Client: My target is an ArsR family transcriptional regulator from Listeria grayi: MNENELRLKLIHAFSNPIRIQILELLKVEPLSVGEIVTQVKGTQSNISQHLACLRGCGLVEKENIGKFVYYKITNDKIKTMLALLDGIVADIHTDLETCEYDID

The starting design is this minibinder: SIRALFERVRRAEPGDEFKRAIDALDAAIAERQDELDPEQKELFYQGMDAALDDREQALRLLDELERRL

Predicted structure:
Amino acid sequence: MNENELRLKLIHAFSNPIRIQILELLKVEPLSVGEIVTQVKGTQSNISQHLACLRGCGLVEKENIGKFVYYKITNDKIKTMLALLDGIVADIHTDLETCEYDID
Amino acid sequence: SIRALFERVRRAEPGDEFKRAIDALDAAIAERQDELDPEQKELFYQGMDAALDDREQALRLLDELERRL
């Protein structure tokens, strides 16, 4: 798999409303499964599947704190990229709102 | 009964049987989430999350949840 294919896989891992919301929460601090489920729109099963996807792509990892598992972002560059995306969205938000592509 | 669903999870073979048992228990507890205290809810969420990739951890967490119900 070449660099362009790997880059596309990474972009696809971000390209989901639930996964983006999870990453935004984890940007602030590690969270338990329950803390994520109560703050993200979705079922527990759906959120766990997205967490498995994010973990399988290397974007988040599990950390044991006491008897419970917490999730955290693996790489500070991911947090930096999310902040850059926020900045780009702010710059082009009007065009994005009228863009023909919808979030699915 | 809810106890029967916990027992089904414990005796299920790894794979599809375990997944189906987990799904049944998940649905039954989800209908009663308002009856769970915060620690019971966390045990439930942690158990269901672990069930995807760590059967032993899922069983430990769900056994603890059952003891607290």

How does it sit?

Consultant: Mainly through its third helix. Binder E42, L43 and Q46 gather around target F68, Y45 covers target V33, G34 and V37, and D49 hydrogen-bonds to target S48 and Y71. All structures and effects here come from comparing computer predictions, not from measurements.

Client: Call the best design so far the template, and make each set of mutations on it. Is M48Y/D49Y/L52H worth synthesizing for tighter binding?

Consultant: No, it is predicted to bind worse. The template's M48 touches target Q44, L52 touches target S48, and D49 supplies hydrogen bonds. Three rings may crowd this face, but the design has no reliable placement to show that.

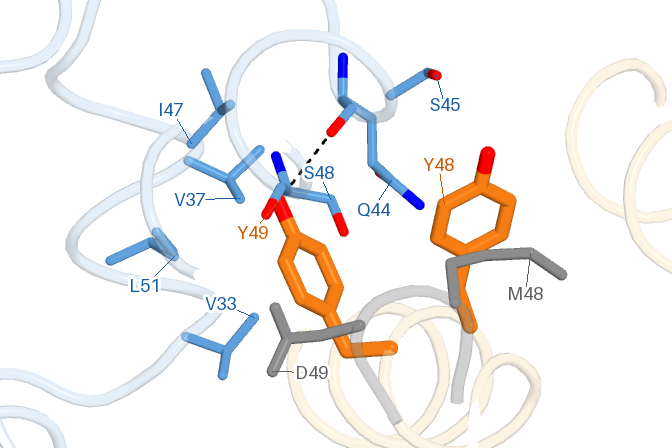
Binder D49Y and M48Y near target V33, Q44 and S48, with old side chains gray, new ones orange and target residues blue. Here and below, any dashes link polar atoms that lie close in one sampled model; the description keeps to bonds found in a majority of the models.

Client: Tell me plainly whether D26H/D49W/L61S helps or harms.

Consultant: It harms predicted binding. Binder D26 and L61 only graze the target, so I suspect tryptophan, which cannot accept hydrogen bonds as D49 does. The docking is too uncertain to confirm it.

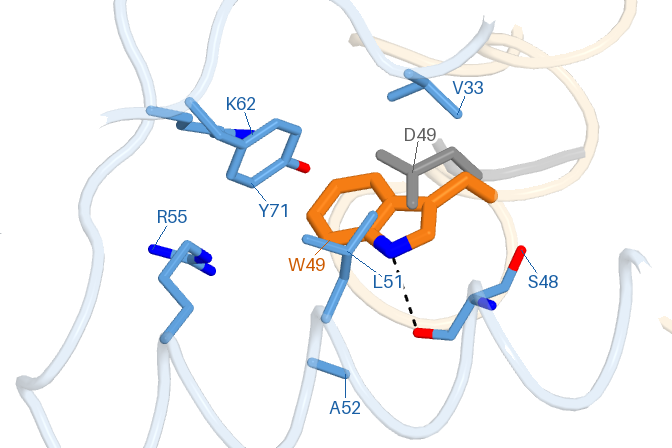
Binder D49W near target V33, S48 and Y71.

Client: Is binding impaired by I29F/L61D?

Consultant: Not at all; predicted binding is greatly enhanced, and this becomes the template. Position 29 makes no lasting contact, and 61 only brushes target K67, though an acid may suit that lysine's surroundings. Binder Q46 gains a hydrogen bond to K67's backbone and E64 settles against K67, while binder R68's like charge no longer crowds it. Salt bridges from binder E39 to target K67 and binder D53 to target K62 disappear.

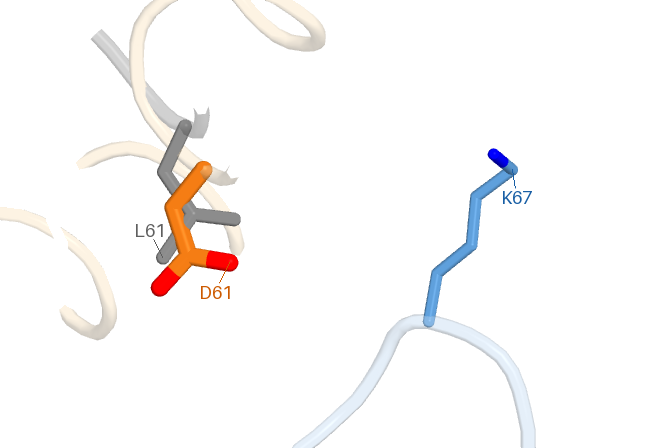
Binder L61D beside target K67.

Client: Would D26I/L43F outcompete the template?

Consultant: No, it is expected to lose badly. Binder L43 rests against target F68, where phenylalanine may be too bulky, and isoleucine removes a charge near target Q44. With no dependable pose, I cannot separate them.

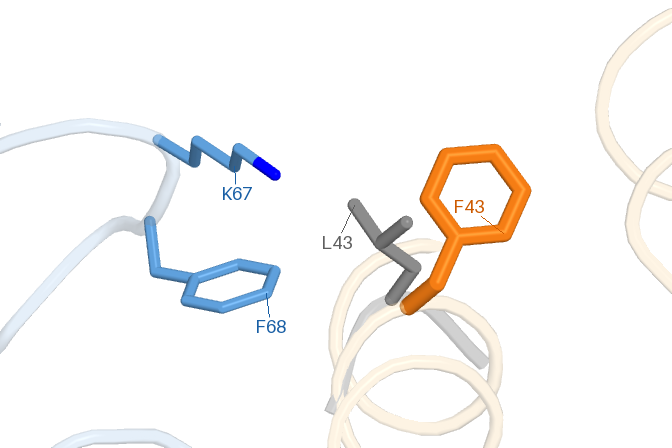
Binder L43F near target K67 and F68.

Client: Is D26Q/D53Y worth making?

Consultant: No, predicted binding is far worse. Binder Q26 gains a hydrogen bond to target Q44, but Y53 merely lies against target R55 and K62, whereas D53 forms a salt bridge with R55. That basic patch probably prefers an acid.

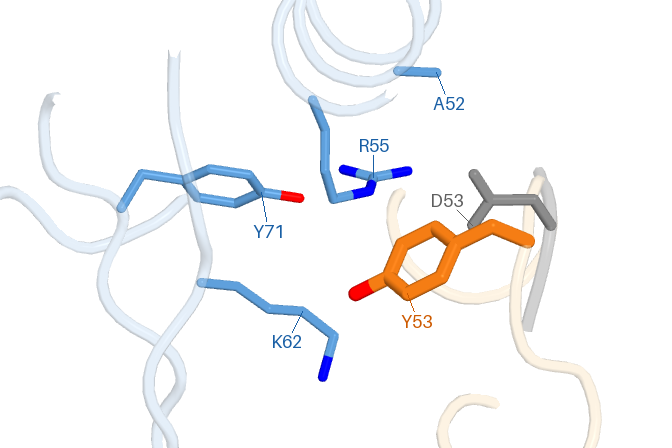
Binder D53Y near target R55 and K62.

Client: Does E42K/L52I help or harm?

Consultant: It does great harm in the prediction. Binder E42 hydrogen-bonds to target S32 and the backbone of V33 and G34. Lysine cannot accept those bonds, and reaches target Y70 instead. Binder I52 also loses leucine's contact with target Q49.

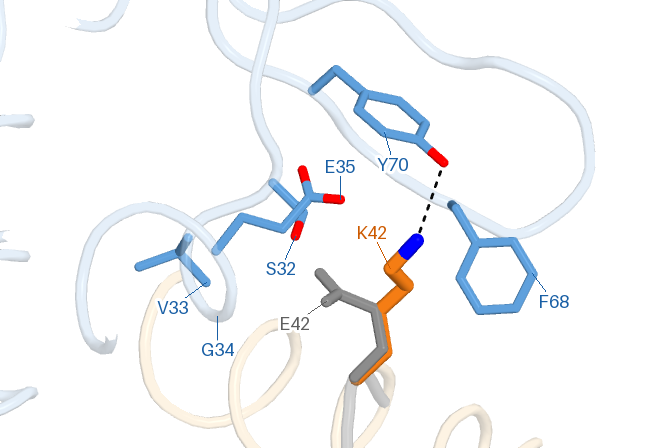
Binder E42K near target S32, V33, G34 and Y70.

Client: Does D26E/F44V/G47A impair binding?

Consultant: No, it enhances modelled binding, and becomes the new template. Binder E26 still only skims target Q44, and positions 44 and 47 stay off the target. Yet binder Y45 gains contact with target T38 and a backbone hydrogen bond to Q44, and D49 pairs with target K62, although E64 loses a salt bridge to target K67. Alanine may steady the binding helix better than glycine, but no mutation is isolated.

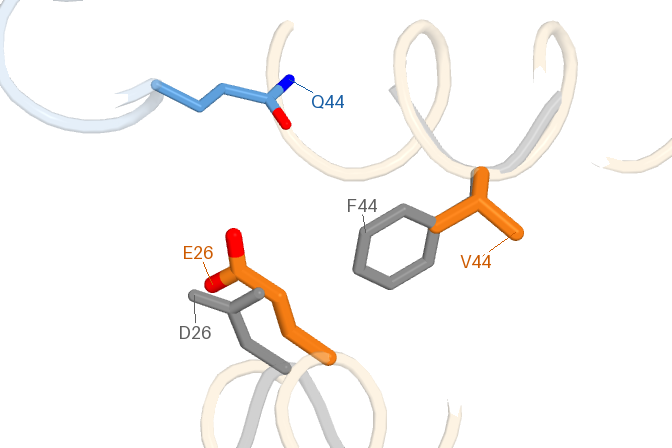
Binder D26E and F44V, with target Q44.

Client: Would D16E/L59D beat that template?

Consultant: No, it is predicted to lose. Neither position contacts the target before or after, and binder D49's salt bridge to target K62 disappears. Replacing leucine with a charge may unsettle the binder's fourth helix.

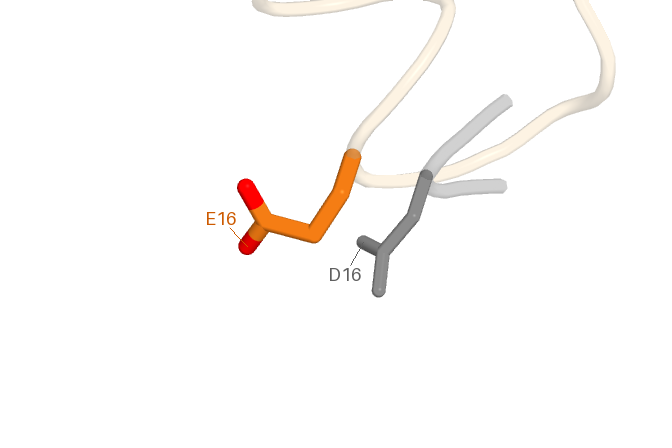
Binder D16E, with no target residue close enough to draw.

Client: Should I synthesize E26D/F29I for tighter binding?

Consultant: Probably not; predicted binding looks unchanged, so the template stays. Binder D26 slips away from target Q44, and position 29 remains off the interface. Since both reversions are tolerated, L61D and the F44V/G47A pair look the likelier sources of the earlier gains.

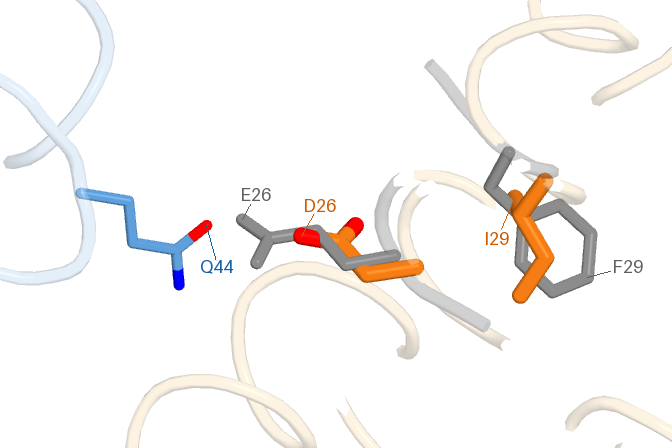
Binder E26D and F29I, with target Q44.

Client: Plainly, does E42L/E64G help or harm?

Consultant: It harms predicted binding severely, and no convincing complex emerges. Leucine cannot make E42's hydrogen bonds around target S32, while glycine removes the side chain touching target K67 and may loosen its own helix.

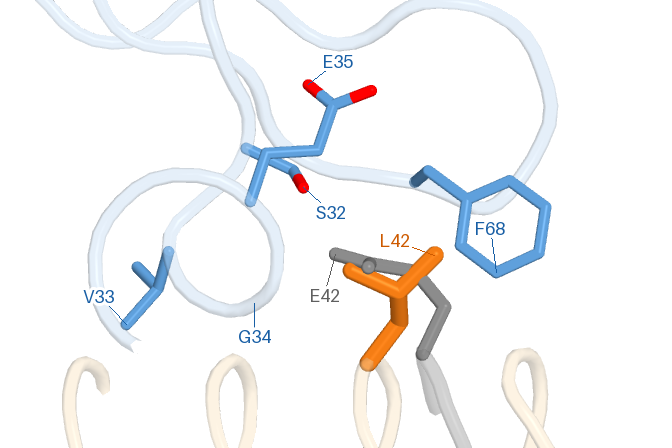
Binder E42L near target S32, V33 and G34.

Client: Is binding impaired by L43N/D49W/R68W?

Consultant: Yes, heavily, by prediction. Asparagine is a poorer partner than leucine for target F68's ring, and tryptophan removes D49's acid. Binder R68 is peripheral in the template. The design's placement is unresolved, so these reasons are inferences.

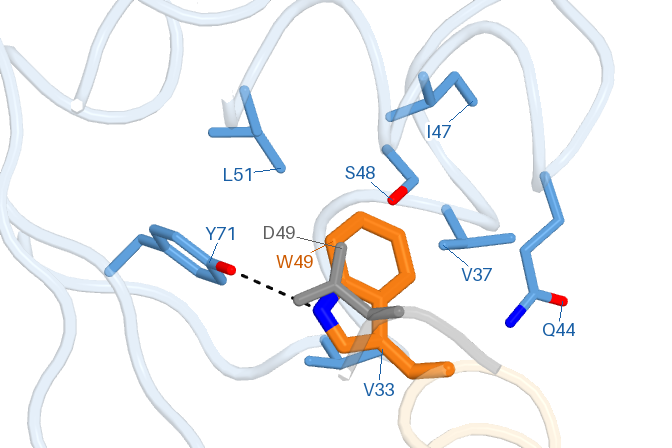
Binder D49W near target V33, S48 and Y71.

Client: Would D16E/E35G outcompete the template?

Consultant: Plausibly not; they are modelled as evenly matched, and the template stands. Neither position engages the target, old or new. D16E and the loss of binder D49's salt bridge to target K62 both recur here without cost, pointing to L59D as the earlier problem.

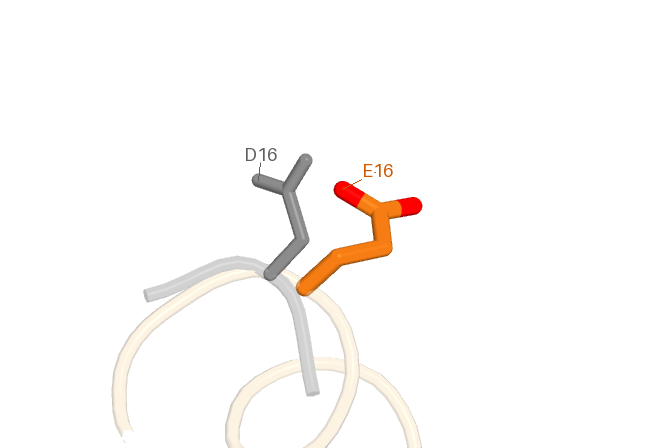
Binder D16E, with no target residue within drawing distance.

Client: Is E42L/Y45S/D49L worth synthesizing?

Consultant: No, it is expected to bind far worse, and finds no trustworthy pose. Leucines remove the hydrogen-bonding acids at 42 and 49, and serine is probably too small to replace Y45's ring across target V33, G34, V37 and T38.

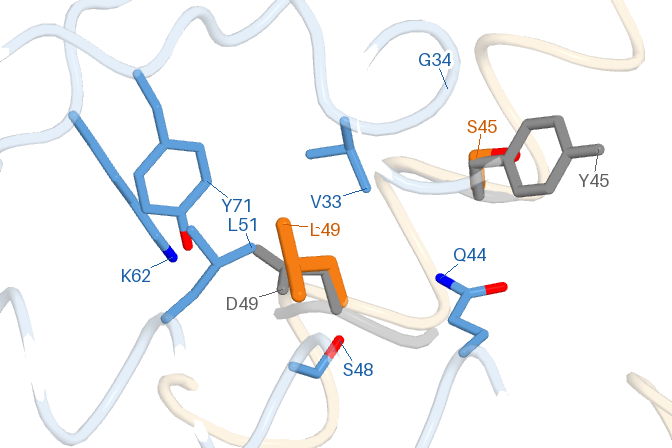
Binder D49L and Y45S, laid onto the earlier design's pose, near target V33, G34, S48 and Y71.

Client: Does E42Y/E64G/R68Q help or harm?

Consultant: It harms computed binding greatly, leaving the pose uncertain. Tyrosine can hydrogen-bond, but probably cannot fit against target S32 and the adjoining backbone as glutamate does. Binder E64's contact with target K67 is removed too, so blame may be shared.

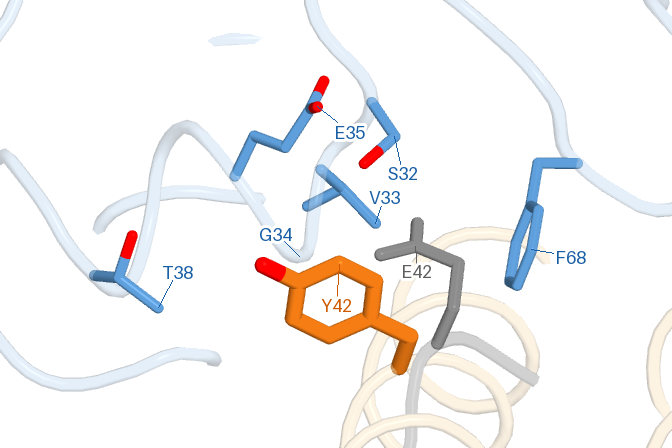
Binder E42Y near target S32, G34 and F68.

Client: Does E26R/E39Q/E42S impair binding?

Consultant: Yes, sharply in the prediction. Binder R26 gains a hydrogen bond to target Q44, and Q39 keeps contact with target F68. S42 also touches F68 but loses glutamate's hydrogen bonds, probably because it is too short. Binder Y45 lets go of target T38 as well.

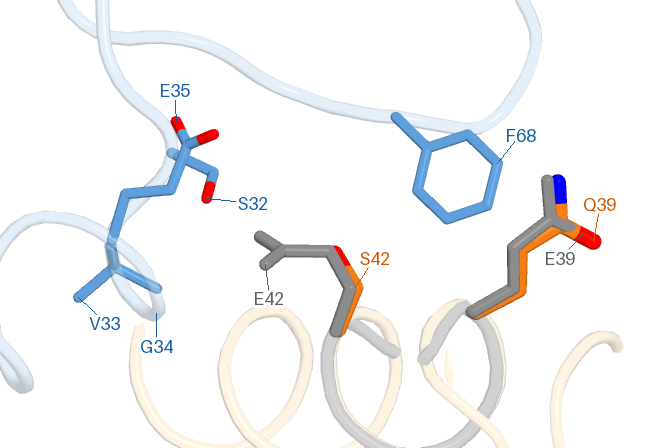
Binder E42S and E39Q near target S32, G34 and F68.

Client: Would L52Y/D61L outcompete the template?

Consultant: No, it is predicted to lose by a wide margin. Binder Y52 trades contact with target S48 for A52. With leucine back at 61, binder Q46 and E64 lose their hold on target K67. That fits a role for D61, though the tyrosine may contribute.

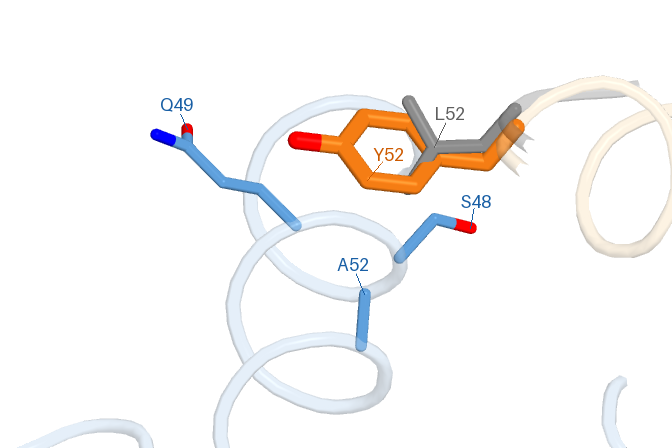
Binder L52Y near target S48, Q49 and A52.

Client: Is D49Q/E64W worth making?

Consultant: No, modelled binding is worse. Binder Q49 still hydrogen-bonds to target S48 but loses Y71 and the salt bridge to K62, while W64 keeps touching target K67. A longer, neutral amide seems an incomplete substitute for aspartate.

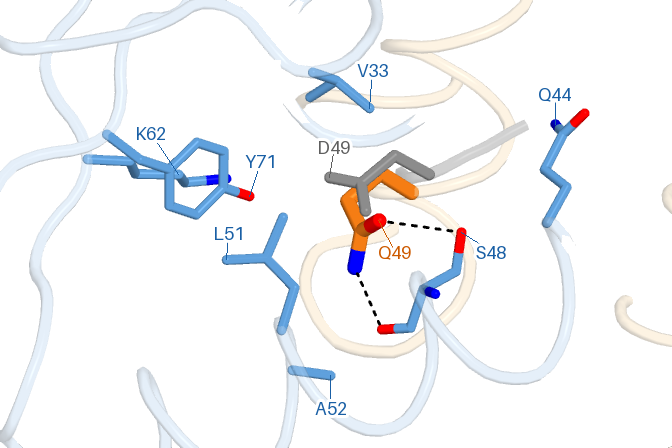
Binder D49Q near target S48, K62 and Y71.

Client: Tell me whether Q46M/M48E/E64Y helps or harms.

Consultant: It harms predicted binding substantially. Binder M46 still touches target F68 and V69 but cannot make glutamine's hydrogen bonds to the backbone of K67 and V69. Binder E48 adds contacts with target S45 and S48, and Y64 stays against K67, but binder L43 leaves target F68 and D49 loses its bond to S48.

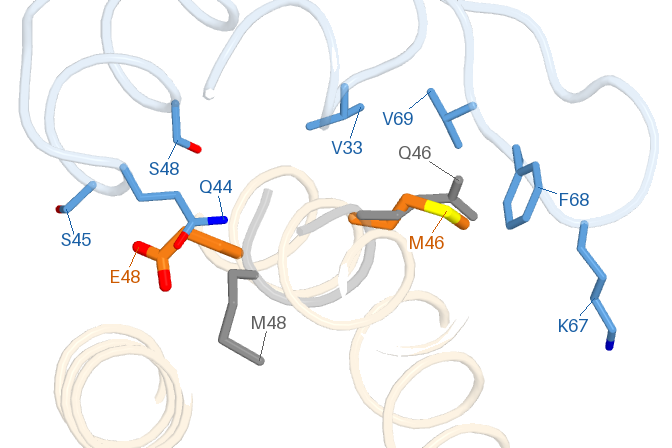
Binder Q46M and M48E near target Q44, K67, F68 and V69.

Client: Which design is best overall?

Consultant: The one carrying D26E/I29F/F44V/G47A/L61D, predicted to bind far better than the start, with a confidently modelled interface: SIRALFERVRRAEPGDEFKRAIDALEAAFAERQDELDPEQKELVYQAMDAALDDREQALRDLDELERRL

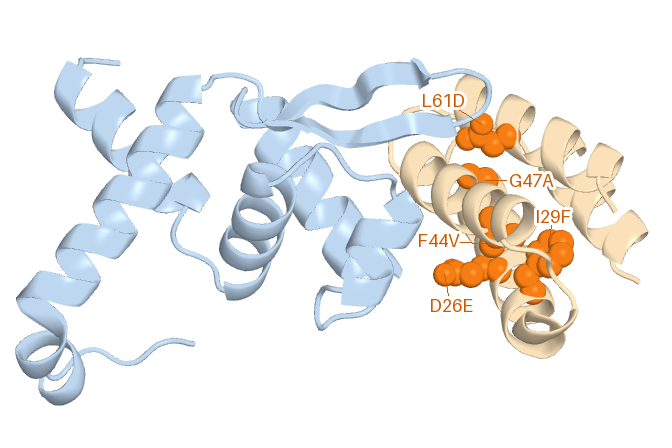
The final complex, with the target pale blue, the binder pale orange and side chains that differ from the start as orange spheres.

Client: So what does this target want?

Consultant: The predictions favor keeping the third helix's binding face. That means glutamate at binder 42 for target S32 and the V33 and G34 backbone, glutamine at 46 for the target's K67 and V69 backbone, and aspartate at 49 for target S48 and Y71. Around these, they favor an aromatic at binder 45 over target V33 and V37, leucines at 43 and 52 against target F68 and S48, and an acid at 53 for target R55.

The modelled gains come from the rim and from positions off the interface, most plausibly an acid at binder 61 near target K67 and the F44V/G47A pair. Mutations are always grouped, so individual preferences remain inferences. The predictions argue against crowding the binding face with larger rings, putting a charge at binder 59, or replacing its hydrogen-bonding residues with hydrophobic, shorter or oppositely charged ones.